# Minibinder replacements against PqqD

The target was coenzyme PQQ synthesis protein D (PqqD) from Actinomycetes.

Target sequence: MNRLRDDVSLCVTADGTILLDERSGRYWQLNTTGAEILTALLDGVAEDEVVRRLTETRPVSRERAAADVADLLAQLARADLFKAS

Starting binder sequence: SSKSLVKKAMKRKKKKGGIGIQPSPDLSEELEEIKKEAKKLGYKVEEKKVTAKELLEILKENMKSGEIALIFPIPEEDGKFYLVTIKKPEEEN

Predicted complex (target, then binder):
């Protein structure tokens, strides 16, 4: 289960989501699609179900949606925003 | 051309389509240069100390307005940040 570090703040806006790393002052801006994916994953929704939801709401293939979800997770992991297991 | 630090920073907020995750600009080493350039180009530069709560509210406005926000944690002052914002000048008539 993906969980943000305790010192990462999340702010949902009409146009997306902001993640703030309070230790470094670094922040990330996600568009509405990225915010939707992130929110579902943080709520414990399985990745294949997130992919399915994307195909229902956007004109996107299952393969492209899966790649987008994987890419978002990789970027967040690279940014070191998740708790260690 | 990519010689302007201010233009490079502003360009990052124009991305559309797909899954977008955009990190804040990493301009800490060039901070004084970017402030000088922004002022020369007529951009409004503001600097202030803020709490995390105030900061998130300001960032919400940046997503709407296209401002650049550079944020630096203040050593020894937990929960406080030094914020530098750079705003485009008002549009000419």

All structures and effects described here were predicted by a model, and real binding may differ.

## Trial 1: Gly17Asp and Lys64Ile

In the binder, loop residue Gly17 had no lasting target contact, and Lys64 in helix 3 only grazed target Asp15. Carrying Gly17Asp and Lys64Ile, the binder formed a predicted interaction that roughly matched the starting one. Neither new side chain engaged the target, which probably explained the tie, and neither was kept.

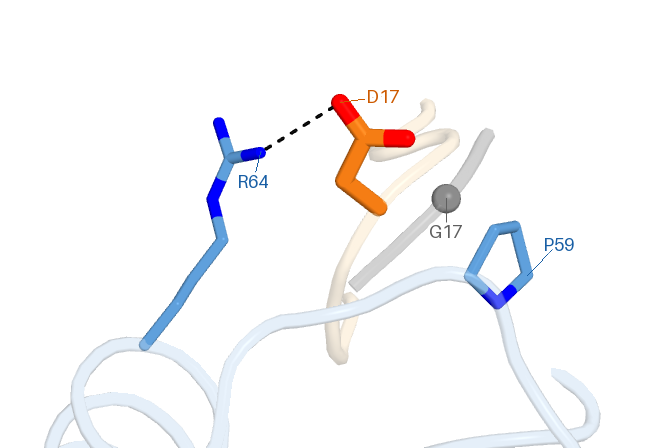
Gly17Asp with target Pro59 and Arg64, the old binder overlaid on the new pose; in close-ups the old side chain is gray, the new one orange and target residues blue. Each close-up shows one of several predicted models, with close polar atoms joined by dashes; the text goes by what most predictions agree on, which may be fewer bonds.

## Trial 2: Lys16Glu, Ile19Phe and Met63Leu

Binder Lys16 made no stable contact, nearby Ile19 rested on target Ile37, Asp68 and Leu72, and binder Met63 in helix 3 met target Ile18 and Gln29. The model suggested that the replacements left affinity about where it was, and they were dropped. Phe19 lay against target Thr33, Asp68, Asp71 and Leu72, while binder Leu63 merely brushed target Tyr27. Gains and losses may have cancelled.

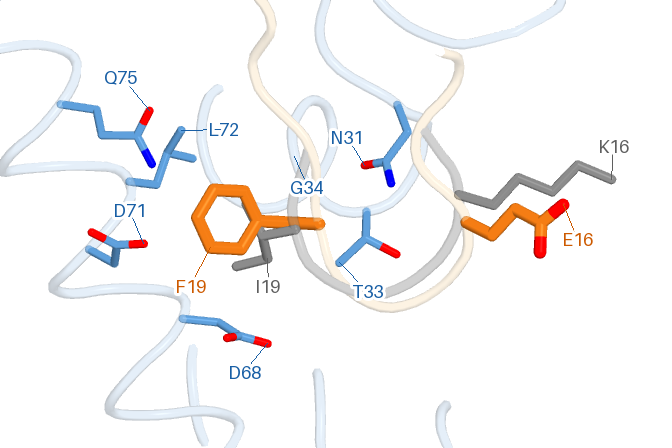
Ile19Phe and Lys16Glu with target Thr33, Asp68, Asp71 and Leu72.

## Trial 3: Ser24Trp and Met63Glu

Binder loop residue Ser24 hydrogen-bonded to target Arg26 and the Tyr27 backbone, while binder Met63 covered target Ile18 and Gln29. Here Ser24Trp with Met63Glu lowered predicted binding, and both were discarded. The binder could not be placed reliably. Losing a small hydrogen-bonding side chain or putting a charge beside target Ile18 might each have hurt.

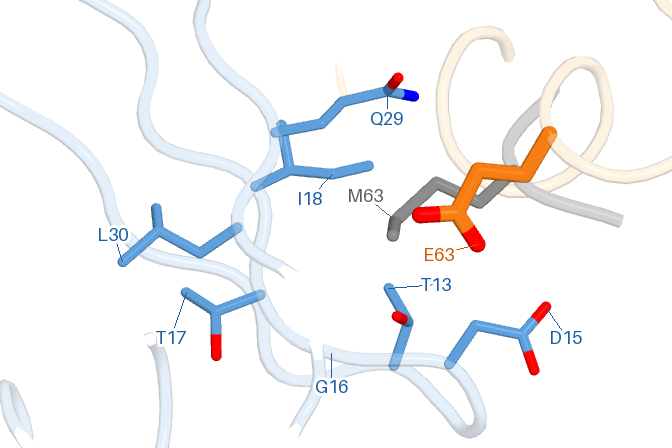
Met63Glu with target Asp15, Ile18 and Gln29.

## Trial 4: Leu55Met, Leu56Phe and Lys60Arg

On binder helix 3, Leu55 and Leu56 touched target Leu20, and binder Lys60 touched target Cys11 and Thr13. The predicted effect of the three replacements on binding was neutral, so the starting design stayed. Met55 held target Leu20 and binder Phe56 spread onto target Ser9 and Cys11. However, binder Arg60 made only glancing contact and Leu59 left target Ile18 and Tyr27, possibly offsetting the gain.

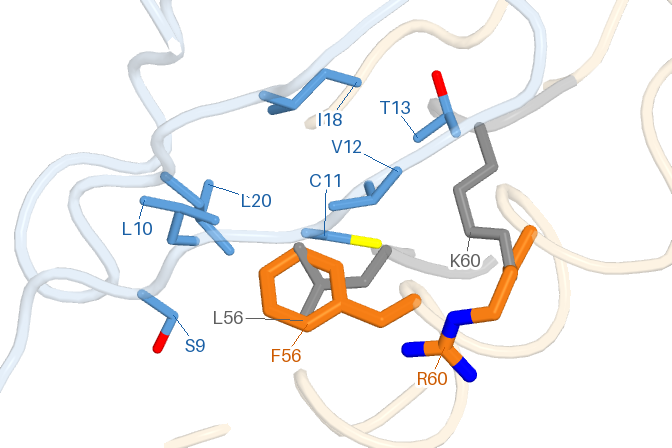
Leu56Phe and Lys60Arg with target Ser9, Cys11, Val12 and Leu20.

## Trial 5: Ile71Gln

Ile71, in binder strand 3, lay against target Gly25 and Tyr27. The Ile71Gln variant was expected to bind far more strongly than the starting design and became the best design so far. Gln71 still touched target Tyr27, and its backbone took over the hydrogen bond to that residue from binder Ala69. Binder Ala52, Met63 and Pro73 gained contacts with target Glu22, Asp15 and Tyr27, respectively. The benefit may have come from a resettled interface more than from the amide side chain itself.

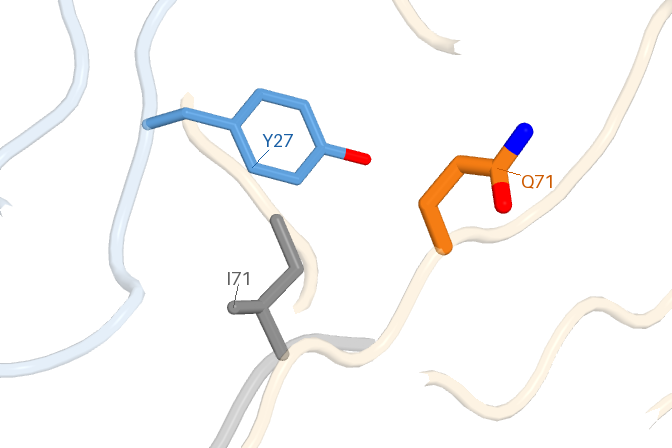
Ile71Gln with target Tyr27, the old binder overlaid on the new pose.

## Trial 6: Ile19Asn, Pro73Leu and Phe81Tyr

Binder Ile19 touched target Ile37, Asp68 and Leu72. In the binder's strands, Pro73 and Phe81 shared target Gly25 and reached target Tyr27 and Glu22, respectively. With all three replaced, the modelled interaction was far weaker than that of the best design so far, and the set was rejected. Asn19 touched only target Asp71, and binder Leu73 lost target Tyr27. Reduced nonpolar contact plausibly outweighed a new hydrogen bond from binder Tyr81 to the target's Glu22 backbone.

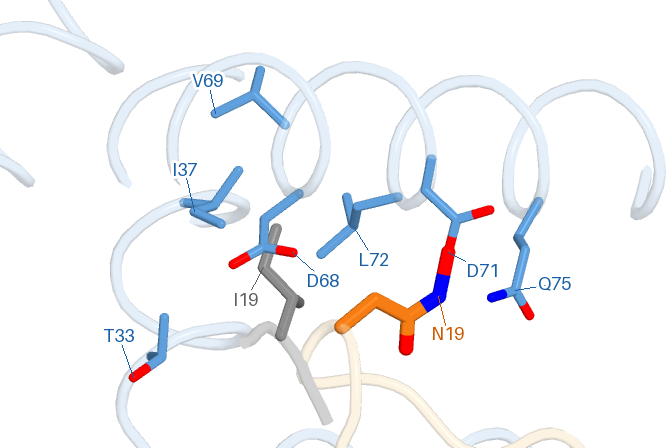
Ile19Asn with target Ile37, Asp68, Asp71 and Leu72.

## Trial 7: Gln71Ile, Pro73Ala and Leu83Ala

Binder Gln71 and Pro73 both met target Tyr27, the proline also touched target Gly25, and binder Leu83 in strand 4 had no regular target contact. The model suggested that the replacements left affinity higher than before, and all three were carried forward. The restored Ile71 kept the backbone hydrogen bond to target Tyr27, so that bond did not require glutamine. Binder Ala73 only skimmed target Ser24 and Gly25. Smaller side chains may have eased the fit, but the contacts did not explain the gain.

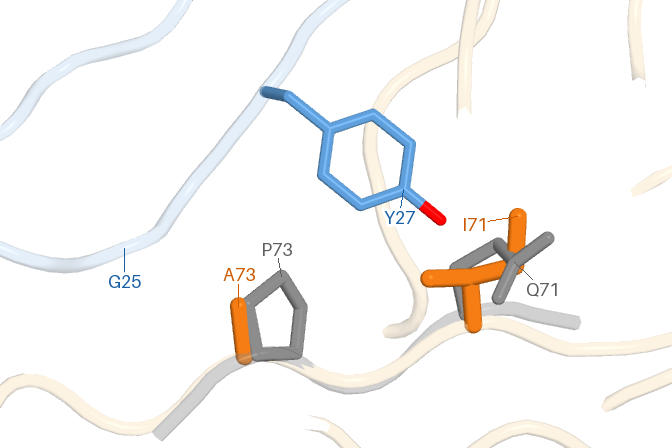
Pro73Ala and Gln71Ile with target Gly25 and Tyr27.

## Trial 8: Ile19Tyr

Binder Ile19 now rested on target Ile37 and Asp68. Here Ile19Tyr kept predicted binding steady and was not retained. The tyrosine hydrogen-bonded to target Asp71 and Gln75 and reached Leu72, but left Ile37. The new bonds perhaps only repaid the cost of stripping water from these polar groups.

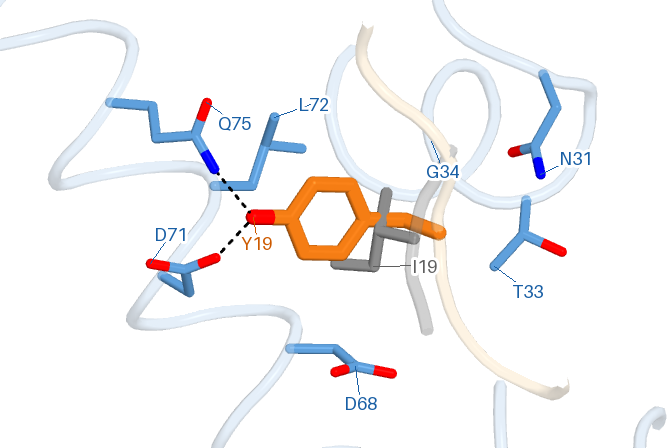
Ile19Tyr with target Asp68, Asp71, Leu72 and Gln75.

## Trial 9: Ile19His, Gln22Val and Pro25Met

Binder Ile19 touched target Ile37 and Asp68, binder Gln22 paired backbones with target Gln29, and binder Pro25 grazed target Tyr27. The computed effect of replacing them was detrimental, and the set was dropped. His19 hydrogen-bonded to target Asp68 and Asp71, while in the binder Val22 kept the pairing and Met25 found no partner. Binder Ile21 and Leu56 lost target Leu72 and Ile18, respectively, so poorer hydrophobic packing was a possible cause.

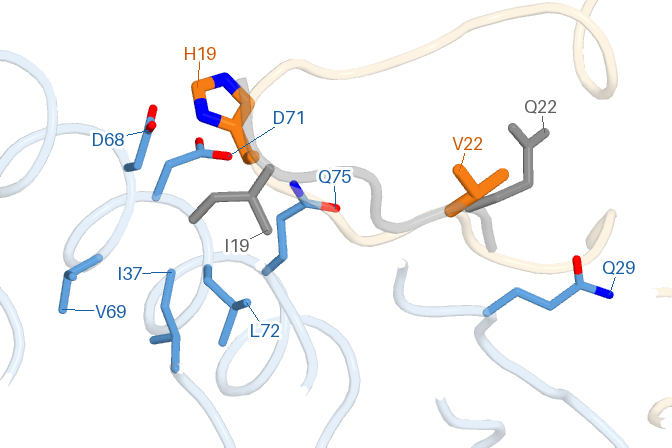
Ile19His and Gln22Val with target Gln29, Asp68 and Asp71.

## Trial 10: Ile21Lys, Leu56Ala and Phe81Met

Ile21 in binder strand 1 nestled among target Trp28, Leu30, Leu72 and Gln75. Binder Leu56 covered target Ile18 and Leu20, and binder Phe81 met target Glu22 and Gly25. The triple variant was expected to bind far more weakly than the best design so far and was discarded. Lys21 kept only target Gln75, binder Ala56 scarcely reached target Cys11, and binder Met81 kept only target Glu22. Binder Gly20 also lost its backbone pairing with target Asn31. Uncovering two hydrophobic patches was the likely cost, though their shares were unknown.

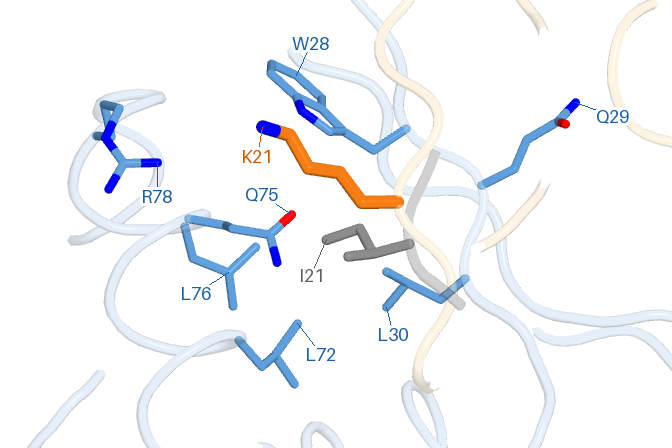
Ile21Lys with target Trp28, Leu30, Leu72 and Gln75.

## Trial 11: Pro25Gln and Lys60Phe

Binder Pro25 lightly touched target Tyr27, and binder Lys60 leaned on target Thr13. Carrying Pro25Gln and Lys60Phe, the binder formed a weaker predicted interaction than the best design so far, and neither was kept. Phe60 covered target Cys11, Thr13 and Ile18, while binder Gln25 made no lasting contact. The contacts gave no clear explanation, although removing proline may have loosened the loop.

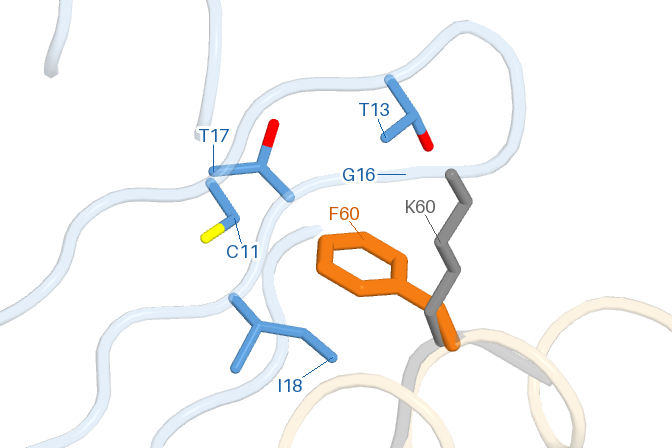
Lys60Phe with target Cys11, Thr13 and Ile18.

## Trial 12: Ile19Lys and Lys87Arg

Binder Ile19 lay on target Ile37 and Asp68, whereas Lys87 in binder strand 4 had no stable target contact. The model suggested that Ile19Lys with Lys87Arg left affinity higher than before, and both were carried forward. Lys19 lay against the oppositely charged target Asp68, though also near the like charge of target Arg64. Binder Asn62 and the Leu59 backbone gained hydrogen bonds to target Gln29. Charge attraction and these bonds may have helped, but neither replacement was tested alone.

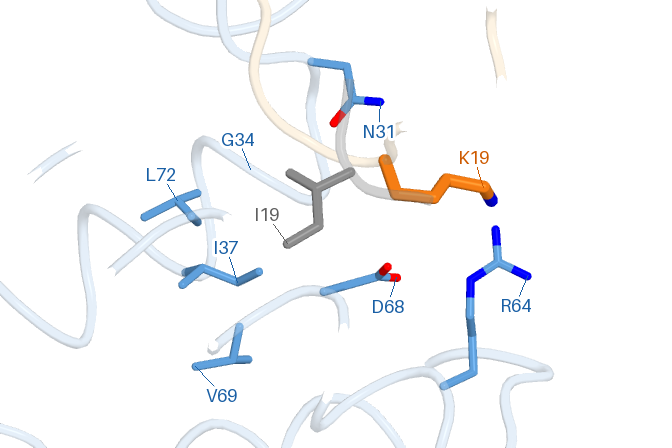
Ile19Lys with target Ile37, Arg64 and Asp68.

## Trial 13: Met63Val

Binder Met63 stretched across target Asp15, Gly16, Ile18 and Gln29. Here Met63Val lowered predicted binding, so methionine stayed. Valine touched only target Thr13 and Asp15, and both hydrogen bonds from helix 3 to target Gln29 disappeared. The short, branched side chain apparently lacked the reach to fill this site.

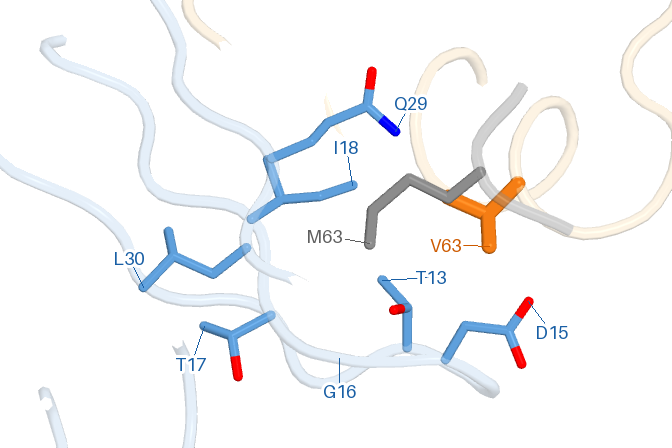
Met63Val with target Thr13, Asp15, Ile18 and Gln29.

## Trial 14: Ile71Tyr

Binder Ile71 held target Tyr27 through packing and a backbone hydrogen bond. The modelled effect of Ile71Tyr on binding was strongly detrimental, and it was rejected. Tyrosine preserved both interactions, but binder Leu56 lost target Cys11 and Ile18, and binder Leu59 lost its bond to target Gln29. The bulky ring may have shifted helix 3.

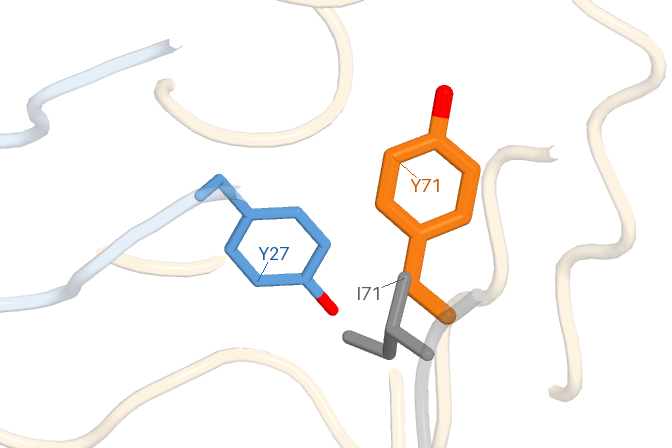
Ile71Tyr with target Tyr27.

## Trial 15: Leu56Tyr

Binder Leu56 sat on target Cys11, Ile18 and Leu20. The Leu56Tyr variant was predicted to bind far more weakly than the best design so far and was dropped. Tyrosine kept those partners and added hydrogen bonds to target Ser9, yet binder Ile21, Ala52 and Asn62 lost their links to target Leu72, Glu22 and Gln29, respectively. Accommodating the ring and its hydroxyl possibly disturbed the wider interface.

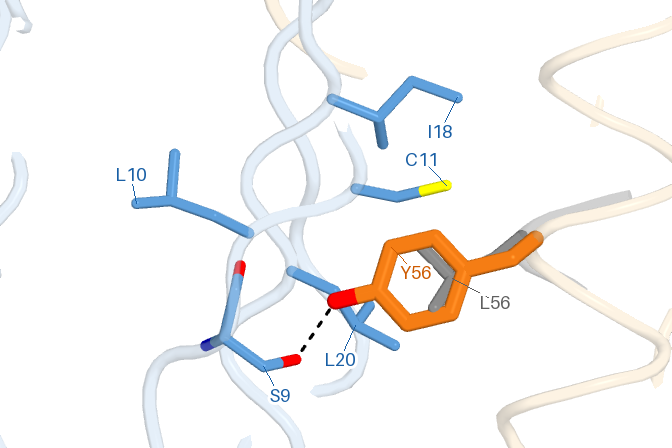
Leu56Tyr with target Ser9, Cys11, Ile18 and Leu20.

## Trial 16: Ala52Gly and Asn62Met

In helix 3, binder Ala52 touched target Glu22 and binder Asn62 hydrogen-bonded to target Gln29. Carrying both replacements, the binder formed a weaker computed interaction than the best design so far, which stood. Gly52 made only faint contact, and Met62 lay on target Tyr27 and Gln29 without the hydrogen bond. That loss, or glycine's tendency to destabilize helices, could have been responsible.

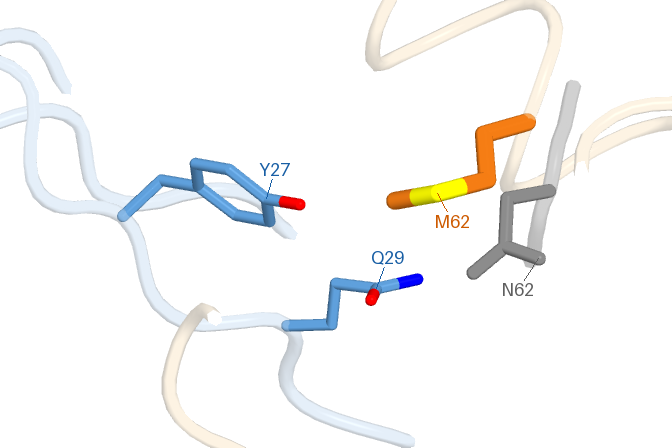
Asn62Met with target Tyr27 and Gln29.

## Trial 17: Leu55Met and Asn62Glu

Binder Leu55 touched target Leu20, and binder Asn62 bonded to target Gln29. The model suggested that Leu55Met with Asn62Glu left affinity lower than before, and neither was retained. Both new residues kept those interactions. Binder Ala52 lost target Glu22, but other contacts appeared, leaving the cause unclear.

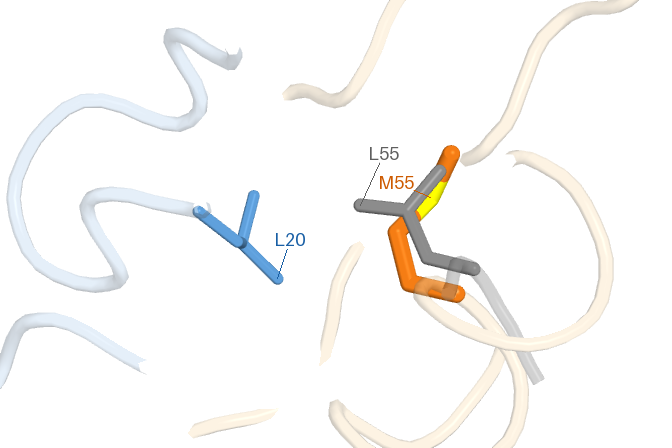
Leu55Met with target Leu20.

## The design with Ile19Lys, Pro73Ala, Leu83Ala and Lys87Arg

The best design overall came from trial 12. It had a confidently modelled interface and was predicted to bind far better than the starting binder.

Final sequence: SSKSLVKKAMKRKKKKGGKGIQPSPDLSEELEEIKKEAKKLGYKVEEKKVTAKELLEILKENMKSGEIALIFAIPEEDGKFYAVTIRKPEEEN

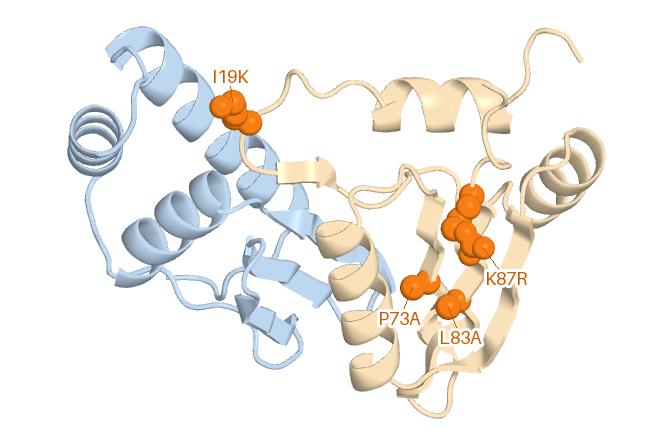
The final complex, with the target pale blue, the binder pale orange and side chains that differ from the start as orange spheres.

The predictions favored a binder whose Gly20, Gln22 and Ser24 paired backbones with target Asn31, Gln29 and Tyr27, with hydrophobic binder Ile21 against target Trp28, Leu30 and Leu72. On binder helix 3, they favored leucine at 56 and a long methionine at 63 over the target's Ile18 patch, along with Asn62 of the binder bonded to target Gln29. Binder position 71 accepted glutamine or isoleucine beside target Tyr27, the latter faring best with alanines at 73 and 83. Position 19 tolerated aromatic rings, and lysine there was favored together with Arg87.

The predictions disfavored tyrosine at binder positions 56 and 71 and valine at 63, as well as combinations that put a charge at 21 or a bulky ring at 24. Extra local hydrogen bonds did not pay when hydrophobic packing was lost elsewhere.